Side-chain swaps in a minibinder against 5-formyltetrahydrofolate cyclo-ligase

The target is 5-formyltetrahydrofolate cyclo-ligase from an unclassified Candidatus Omnitrophota bacterium.

Target sequence: MRKTKGQIRKEILDKLNTQNREEILKKSETIKKKLFSLPEFKRAKFVMFYASQDREVNTEEMIDEAIKMGKKVALPCCSSLKTIVSKEITDRHRDLEKGTYGISEPRKCQKNIQPDKIDLIVVPGIAFDRKNRRIGRGKGYYDRFLGRLSRNKCSVGLAFDFQIVENLPKDSHDIPVSKVITNLTVQTR

Starting binder: MSRSFSPGMTPRERMKEEILDLLRRAKNYTEIFGSENPSEETDKLVDSIMIKLYRLKEKVEAL

Computed backbone of the complex, before any changes:
């Protein structure tokens, strides 16, 4: 019997809840080292990250270190049109505010960045499969955003090892990411 | 017992973390429900629940 997207989301979110903060940060540090070692990341001048929340792979140190290295950094915020708008930040503590449900997002005054300016995008997901297809929280924001990127842009999903599944359901036609990094592996499309 | 706790955590701190975990699970399941049952009515309900869960989480964290 094939699992639905909802069943996969529930199972993976339950597994995420079994990790304490120390485990999350240790694995996130390993994932950061793998990300920062990619040639695509080293070449990227403008990187978009997500602002991590809850038990997902933590991006706080990744953002801070990318800024310190002199890279330009953008983070998402959702517009009233249910789309992602990328905004540049230069200081994670100063330039972010709490948005809907307490999710950190760039302040409204931050500069909007057109997608073609971004060299590499770090993408969240609840699960990824062996073909780098992704399911998120179900609103399609990242799928629409990824569809707007030219195909020469590098997209990198971050996940813990247990977030990799064999195959996502047939009704998923999300744009696969270029790479998925876990605490164990780098999976290239 | 589905998660590990940091060494040296007091019983009060452990209970606080258990409450936060329940709120997080409620948030996650509410999001899944909304994703699988899209409608204007459901979206308003889900939004209302998500705001309340966030407020409760903040109150528990302040304890």
């Amino acid at each position: 019997m094939r699992k639905t997207k909802g069943q996969i989301r529930k199972e993976i979110l339950d597994k995420l809840n079994t990790q304490n903060r120390e485990e999350i940060l240790k694995k996130s540090e390993t994932i950061k080292k793998k990300l920062f070692s990619l040639p695509e990341f080293k070449r990227a001048k403008f990187v978009m990250f997500y602002a991590s929340q809850d038990r997902e792979v933590n991006t706080e140190e990744m953002i801070d270190e990318a800024i310190k290295m002199g890279k330009k950094v953008a983070l998402p915020c959702c517009s009233s049109l249910k789309t992602i708008v990328s905004k540049e930040i230069t200081d994670r503590h100063r330039d972010l505010e709490k948005g809907t449900y307490g999710i950190s997002e760039p302040r409204k005054c931050q500069k909007n960045i057109q997608p073609d300016k971004i060299d590499l995008i770090v993408v969240p997901g609840i699960a990824f499969d062996r073909k780098n297809r992704r399911i998120g929280r179900g609103k399609g924001y990242y799928d629409r955003f990824l569809g707007r990127l030219s195909r020469n842009k590098c997209s990198v999903g971050l996940a813990f090892d247990f977030q990799i599944v064999e195959n996502l359901p047939k009704d998923s036609h999300d744009i696969p990411v270029s790479k998925v990094i876990t605490n164990l592996t780098v999976q290239t499309r | 017992m589905s998660r590990s706790f940091s060494p040296g955590m007091t019983p009060r701190e452990r209970m606080k973390e258990e409450i936060l975990d329940l709120l997080r699970r409620a948030k996650n399941y509410t999001e899944i429900f909304g994703s699988e049952n899209p409608s204007e009515e459901t979206d308003k309900l889900v939004d209302s629940i998500m705001i309340k869960l966030y407020r409760l989480k903040e109150k528990v964290e302040a304890l």

All structures and binding effects here are computed, not measured.

The first variant makes the swap S2L in the binder's N-terminal loop, where Ser2 grazes the target's Thr18. Predicted binding is essentially unchanged, so the starting design remains the current lead. Leucine finds no steady partner, and binder Ser4 loses its hydrogen bond to target Asn20.

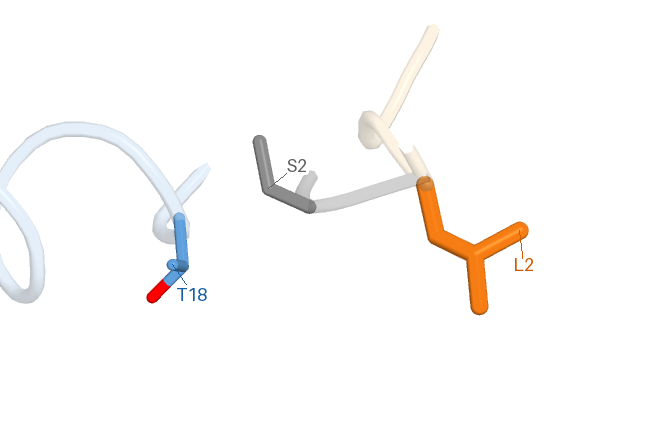
S2L near target Thr18, with the old side chain gray, the new one orange and target residues blue. The close-ups each come from a single predicted structure, whose polar contacts are dashed; the discussion ignores those that don't recur across predictions.

The next variant combines S2L with D47H in the second helix, where Asp47 hydrogen-bonds to and packs against target Tyr101. It comes out ahead in the prediction, and both swaps enter the lead. Since S2L alone was neutral, histidine probably supplies the gain. It keeps both kinds of contact, and its flat, polar ring may fit the tyrosine better.

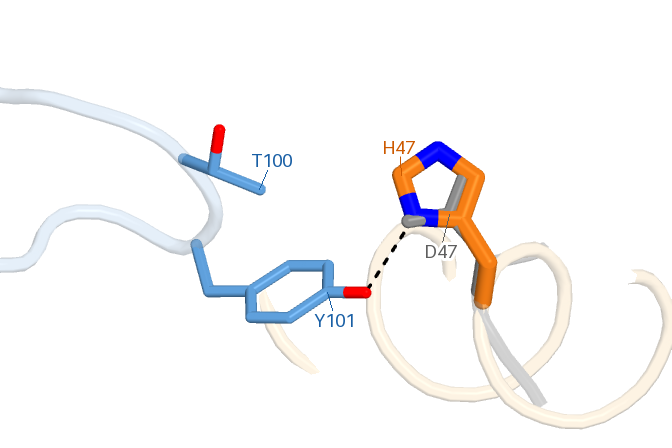
D47H with target Thr100 and Tyr101.

R3S and N28D come together. Arg3, in the loop, brushes target Asn17 and Thr18, while Asn28, in the first helix, packs against target Leu13. This variant scores below the current lead. Asp28 keeps the packing and adds a hydrogen bond to target Asn17 and a salt bridge to Arg137, but Ser3 has no steady contact. Binder Tyr29 also loses its packing on target Asp14, and binder Glu58 its salt bridge to target Lys98. Either swap could be responsible.

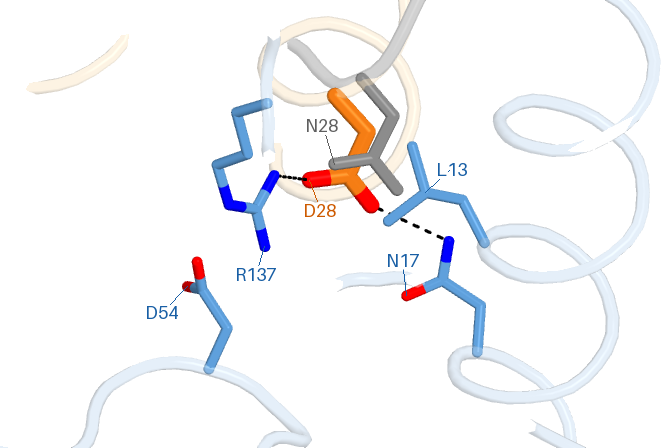
N28D with target Leu13, Asn17, Asp54 and Arg137.

H47F replaces the histidine that packs against and hydrogen-bonds to target Tyr101. Predicted binding is sharply reduced. Phenylalanine still packs but cannot make the hydrogen bond that aspartate and histidine share, suggesting that this position needs a polar group.

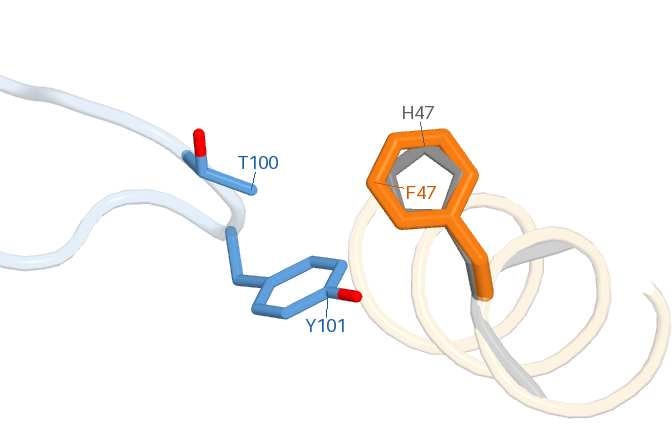
H47F with target Thr100 and Tyr101.

S35E and E58M alter one residue in each helix. Ser35 hydrogen-bonds to the backbone of target Arg137, and Glu58 pairs with target Lys98. The combination is predicted to destabilize the complex. Glu35 gains a salt bridge to target Arg9, packing on Arg9 and Gly138, and a hydrogen bond to the Lys139 backbone. Met58 has no steady partner, however, and binder Ile32 slips off target Leu13. These losses may outweigh the gains, though neither swap is isolated.

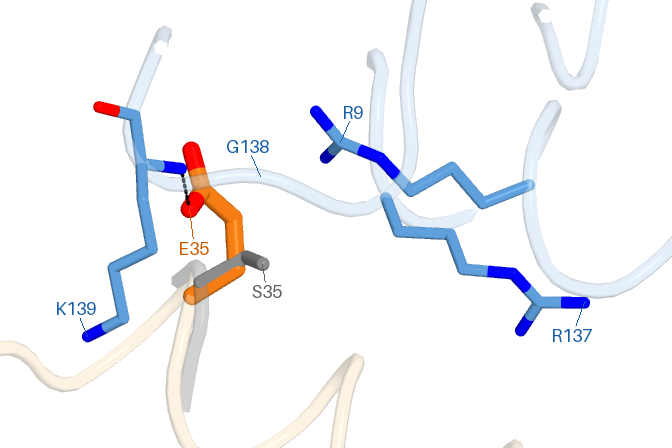
S35E with target Arg9, Arg137, Gly138 and Lys139.

R3S now appears alone, removing the arginine that lightly touches target Asn17 and Thr18. It comes out behind in the prediction. Serine makes no steady contact, and the Tyr29 packing and Glu58 salt bridge again disappear, so the effect may be indirect. R3S could therefore account for the earlier setback with N28D.

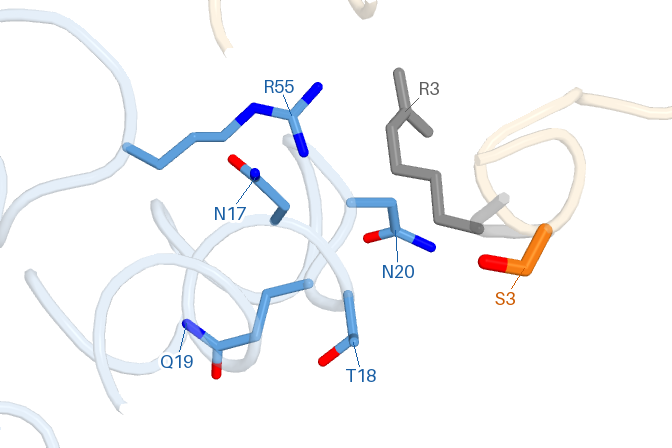
R3S with target Asn17, Thr18, Gln19, Asn20 and Arg55.

E36D shortens a first-helix glutamate that rests against target Gly6 and hydrogen-bonds to its backbone. The variant scores far below the current lead. Aspartate forms a salt bridge with target Arg9 but gives up Gly6. Reaching that backbone, near the start of a target helix, seems to matter more than simply carrying a negative charge.

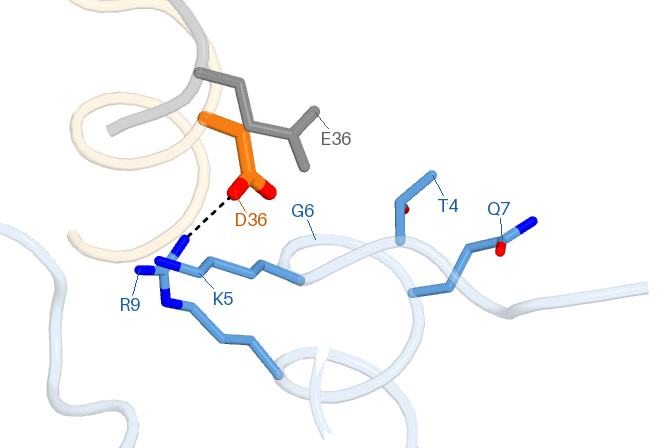
E36D with target Thr4, Lys5, Gly6, Gln7 and Arg9.

D21S changes a first-helix aspartate with no steady target contact. Predicted binding is improved, and this becomes the current lead. Ser21 hydrogen-bonds to target Asn17 through both side chain and backbone. Binder Arg24 also bonds to Asn17, and Ser4 regains Asn20, although Ser35 and Glu58 lose their polar contacts. A small, neutral hydroxyl probably lets this part of the helix settle against the asparagine.

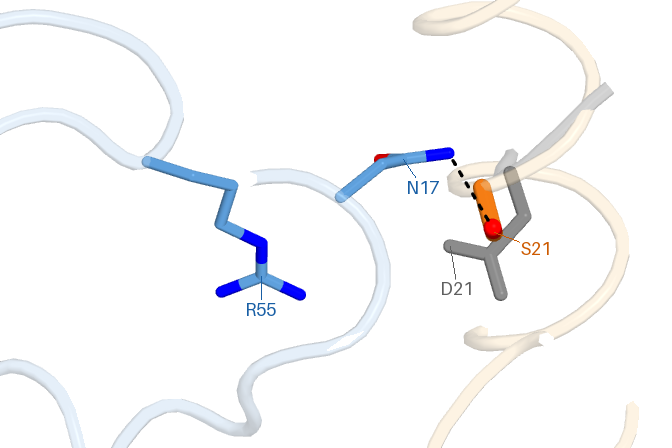
D21S with target Asn17 and Arg55.

L2K is paired with I32V. Leu2 only skims target Thr18, whereas Ile32, in the first helix, packs against target Arg9, Lys10 and Leu13. The variant scores level with the current lead, which is retained. Lys2 stays peripheral, and Val32 packs on target Gly6 and Arg9. A smaller branched hydrophobe appears tolerable, at least in this pairing.

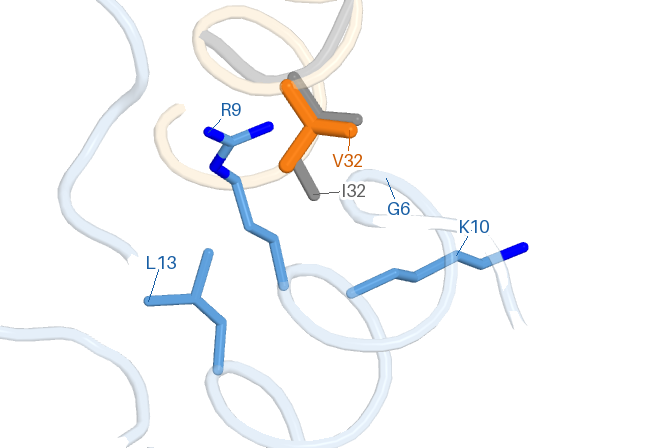
I32V with target Gly6, Arg9, Lys10 and Leu13.

M1R replaces the first residue, which has only a glancing contact with target Thr18. Predicted binding is about the same, and the swap is not kept. Arginine packs on Thr18, but contact at a presumably mobile chain end may be worth little.

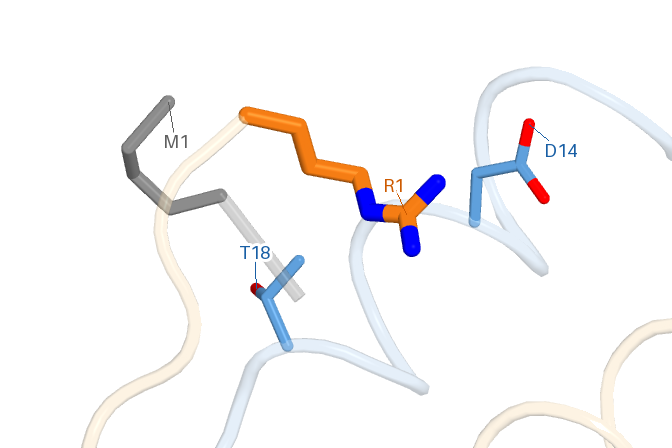
M1R with target Asp14 and Thr18.

E36P revisits the glutamate bonded to the backbone of target Gly6. It is predicted to destabilize the complex strongly. Proline merely brushes target Gly138 and may also strain the binder's helix. Like aspartate, it loses the Gly6 hydrogen bond, strengthening the case for that contact.

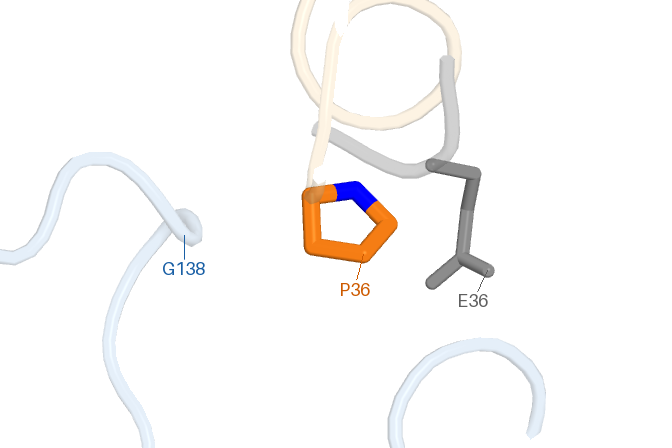
E36P with target Gly138, the old binder overlaid on the new pose.

S6Y and Y29K are made together. Ser6, in the loop, hydrogen-bonds to target Glu22, and Tyr29, in the first helix, packs on target Lys10 and Asp14 and hydrogen-bonds to the latter. The variant falls far behind in the prediction. Tyr6 only grazes target Asn20 and Arg21, while Lys29 barely reaches the like-charged Lys10. Binder Glu17 also loses its salt bridge to target Arg55. Both swaps remove plausible anchors, so the cost cannot be assigned to either.

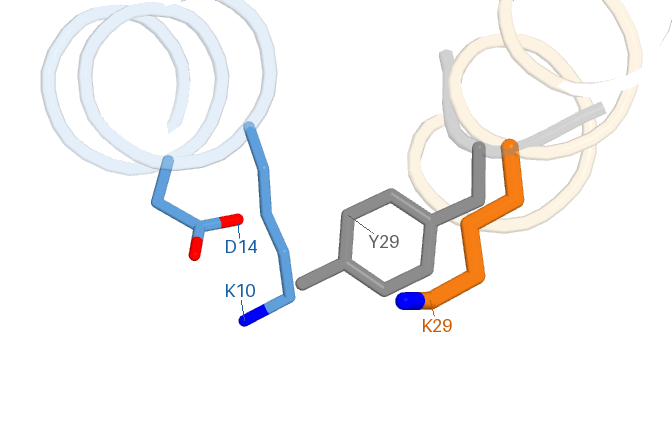
Y29K with target Lys10 and Asp14.

N28K puts a long, positive side chain where asparagine packs against target Leu13. Predicted binding drops steeply. The complex cannot be modelled with confidence, so no contacts explain the result, though crowding or repulsion from target Arg137 is conceivable.

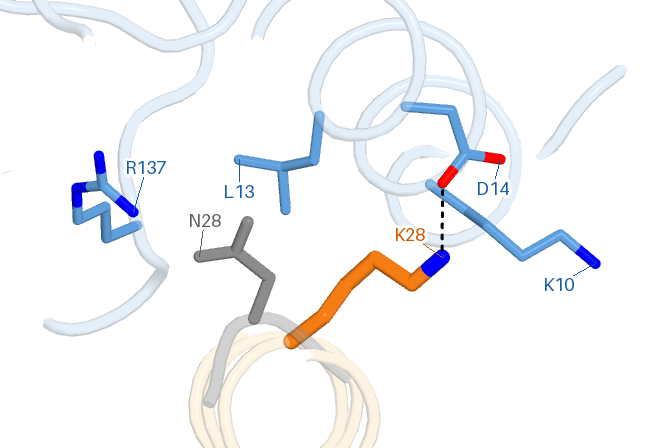
N28K with target Lys10, Leu13, Asp14 and Arg137.

N28F tries an aromatic ring in the same spot against target Leu13. It scores well below the current lead, by a large margin. The ring packs on target Leu13, Asn17 and Asp54, but binder Glu36 loses its bond to target Gly6. Together with the lysine result, this suggests that bulk here disturbs how the helix sits.

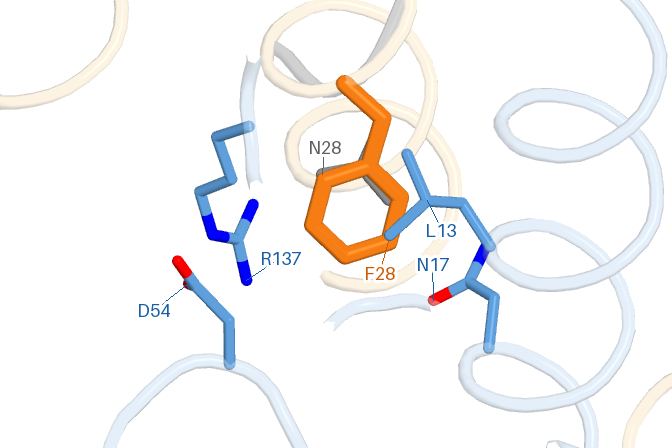
N28F with target Leu13, Asn17, Asp54 and Arg137.

S4L replaces a loop serine whose side chain and backbone hydrogen-bond to target Asn20. The swap is predicted to stabilize the complex and joins the lead. Leu4 makes a backbone-to-backbone hydrogen bond with target Thr18, and binder Leu2 now packs on target Lys15, Thr18 and Gln19. The gain probably comes from a repositioned loop that gives the previously idle Leu2 a surface to cover.

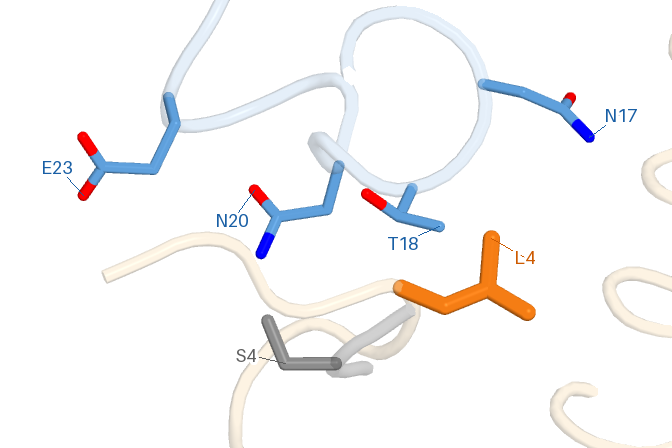
S4L with target Asn17, Thr18, Asn20 and Glu23.

L4K is combined with D43S. Leu4 bonds through its backbone to target Thr18, and Asp43, in the second helix, lightly touches target Lys139. Predicted binding is reduced. Lys4 keeps the backbone bond and packs on Thr18, while Ser43 has no steady contact. Binder Arg24 loses the backbone of target Asn17, and Ile32 loses target Leu13. The helix may have shifted, but either swap could be the cause.

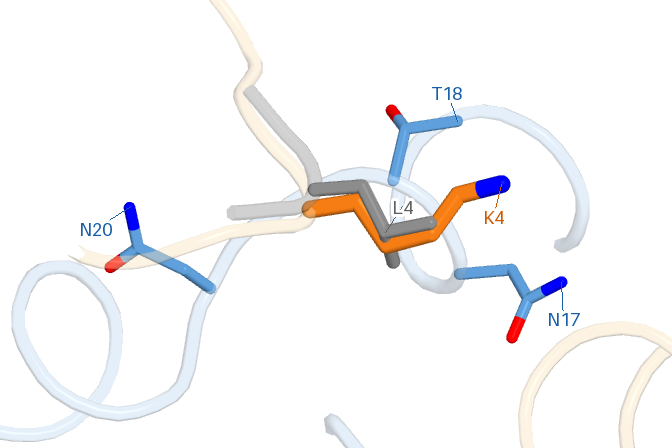
L4K with target Asn17, Thr18 and Asn20.

The best design overall carries S2L, S4L, D21S and D47H. It scores far above the start, and its interface is predicted with confidence.

Final binder: MLRLFSPGMTPRERMKEEILSLLRRAKNYTEIFGSENPSEETDKLVHSIMIKLYRLKEKVEAL

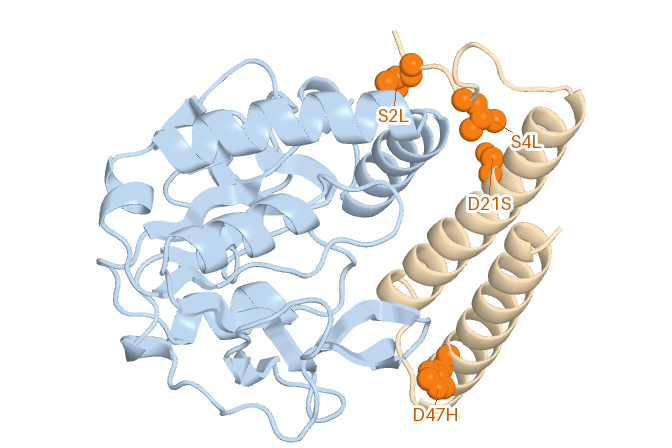
The final complex, with the target pale blue, the binder pale orange and side chains that differ from the start as orange spheres.

The predictions favor a binder that follows the target's first helix closely. That means a small polar Ser21 at target Asn17, a compact Asn28 at Leu13, a branched hydrophobe at position 32 near Arg9, and a Glu36 long enough to reach the Gly6 backbone, although that bond is not evident in the final model. Binder Tyr29 covers target Lys10 and Asp14, while binder Glu17, Arg25, Lys27 and Glu31 pair with target Arg55, Asp14, Asp54 and Arg137, respectively.

At target Tyr101, the predictions favor a hydrogen-bonding histidine at binder position 47, supported by packing from Met50, Ile51 and Tyr54. In the N-terminal loop they favor keeping Arg3 between Leu2 and Leu4, with the backbone bonded to target Thr18 and Asn20. They disfavor bulk at position 28, aspartate or proline at 36, and a purely nonpolar ring at 47. Added contacts do not reliably improve predicted binding when existing ones are displaced.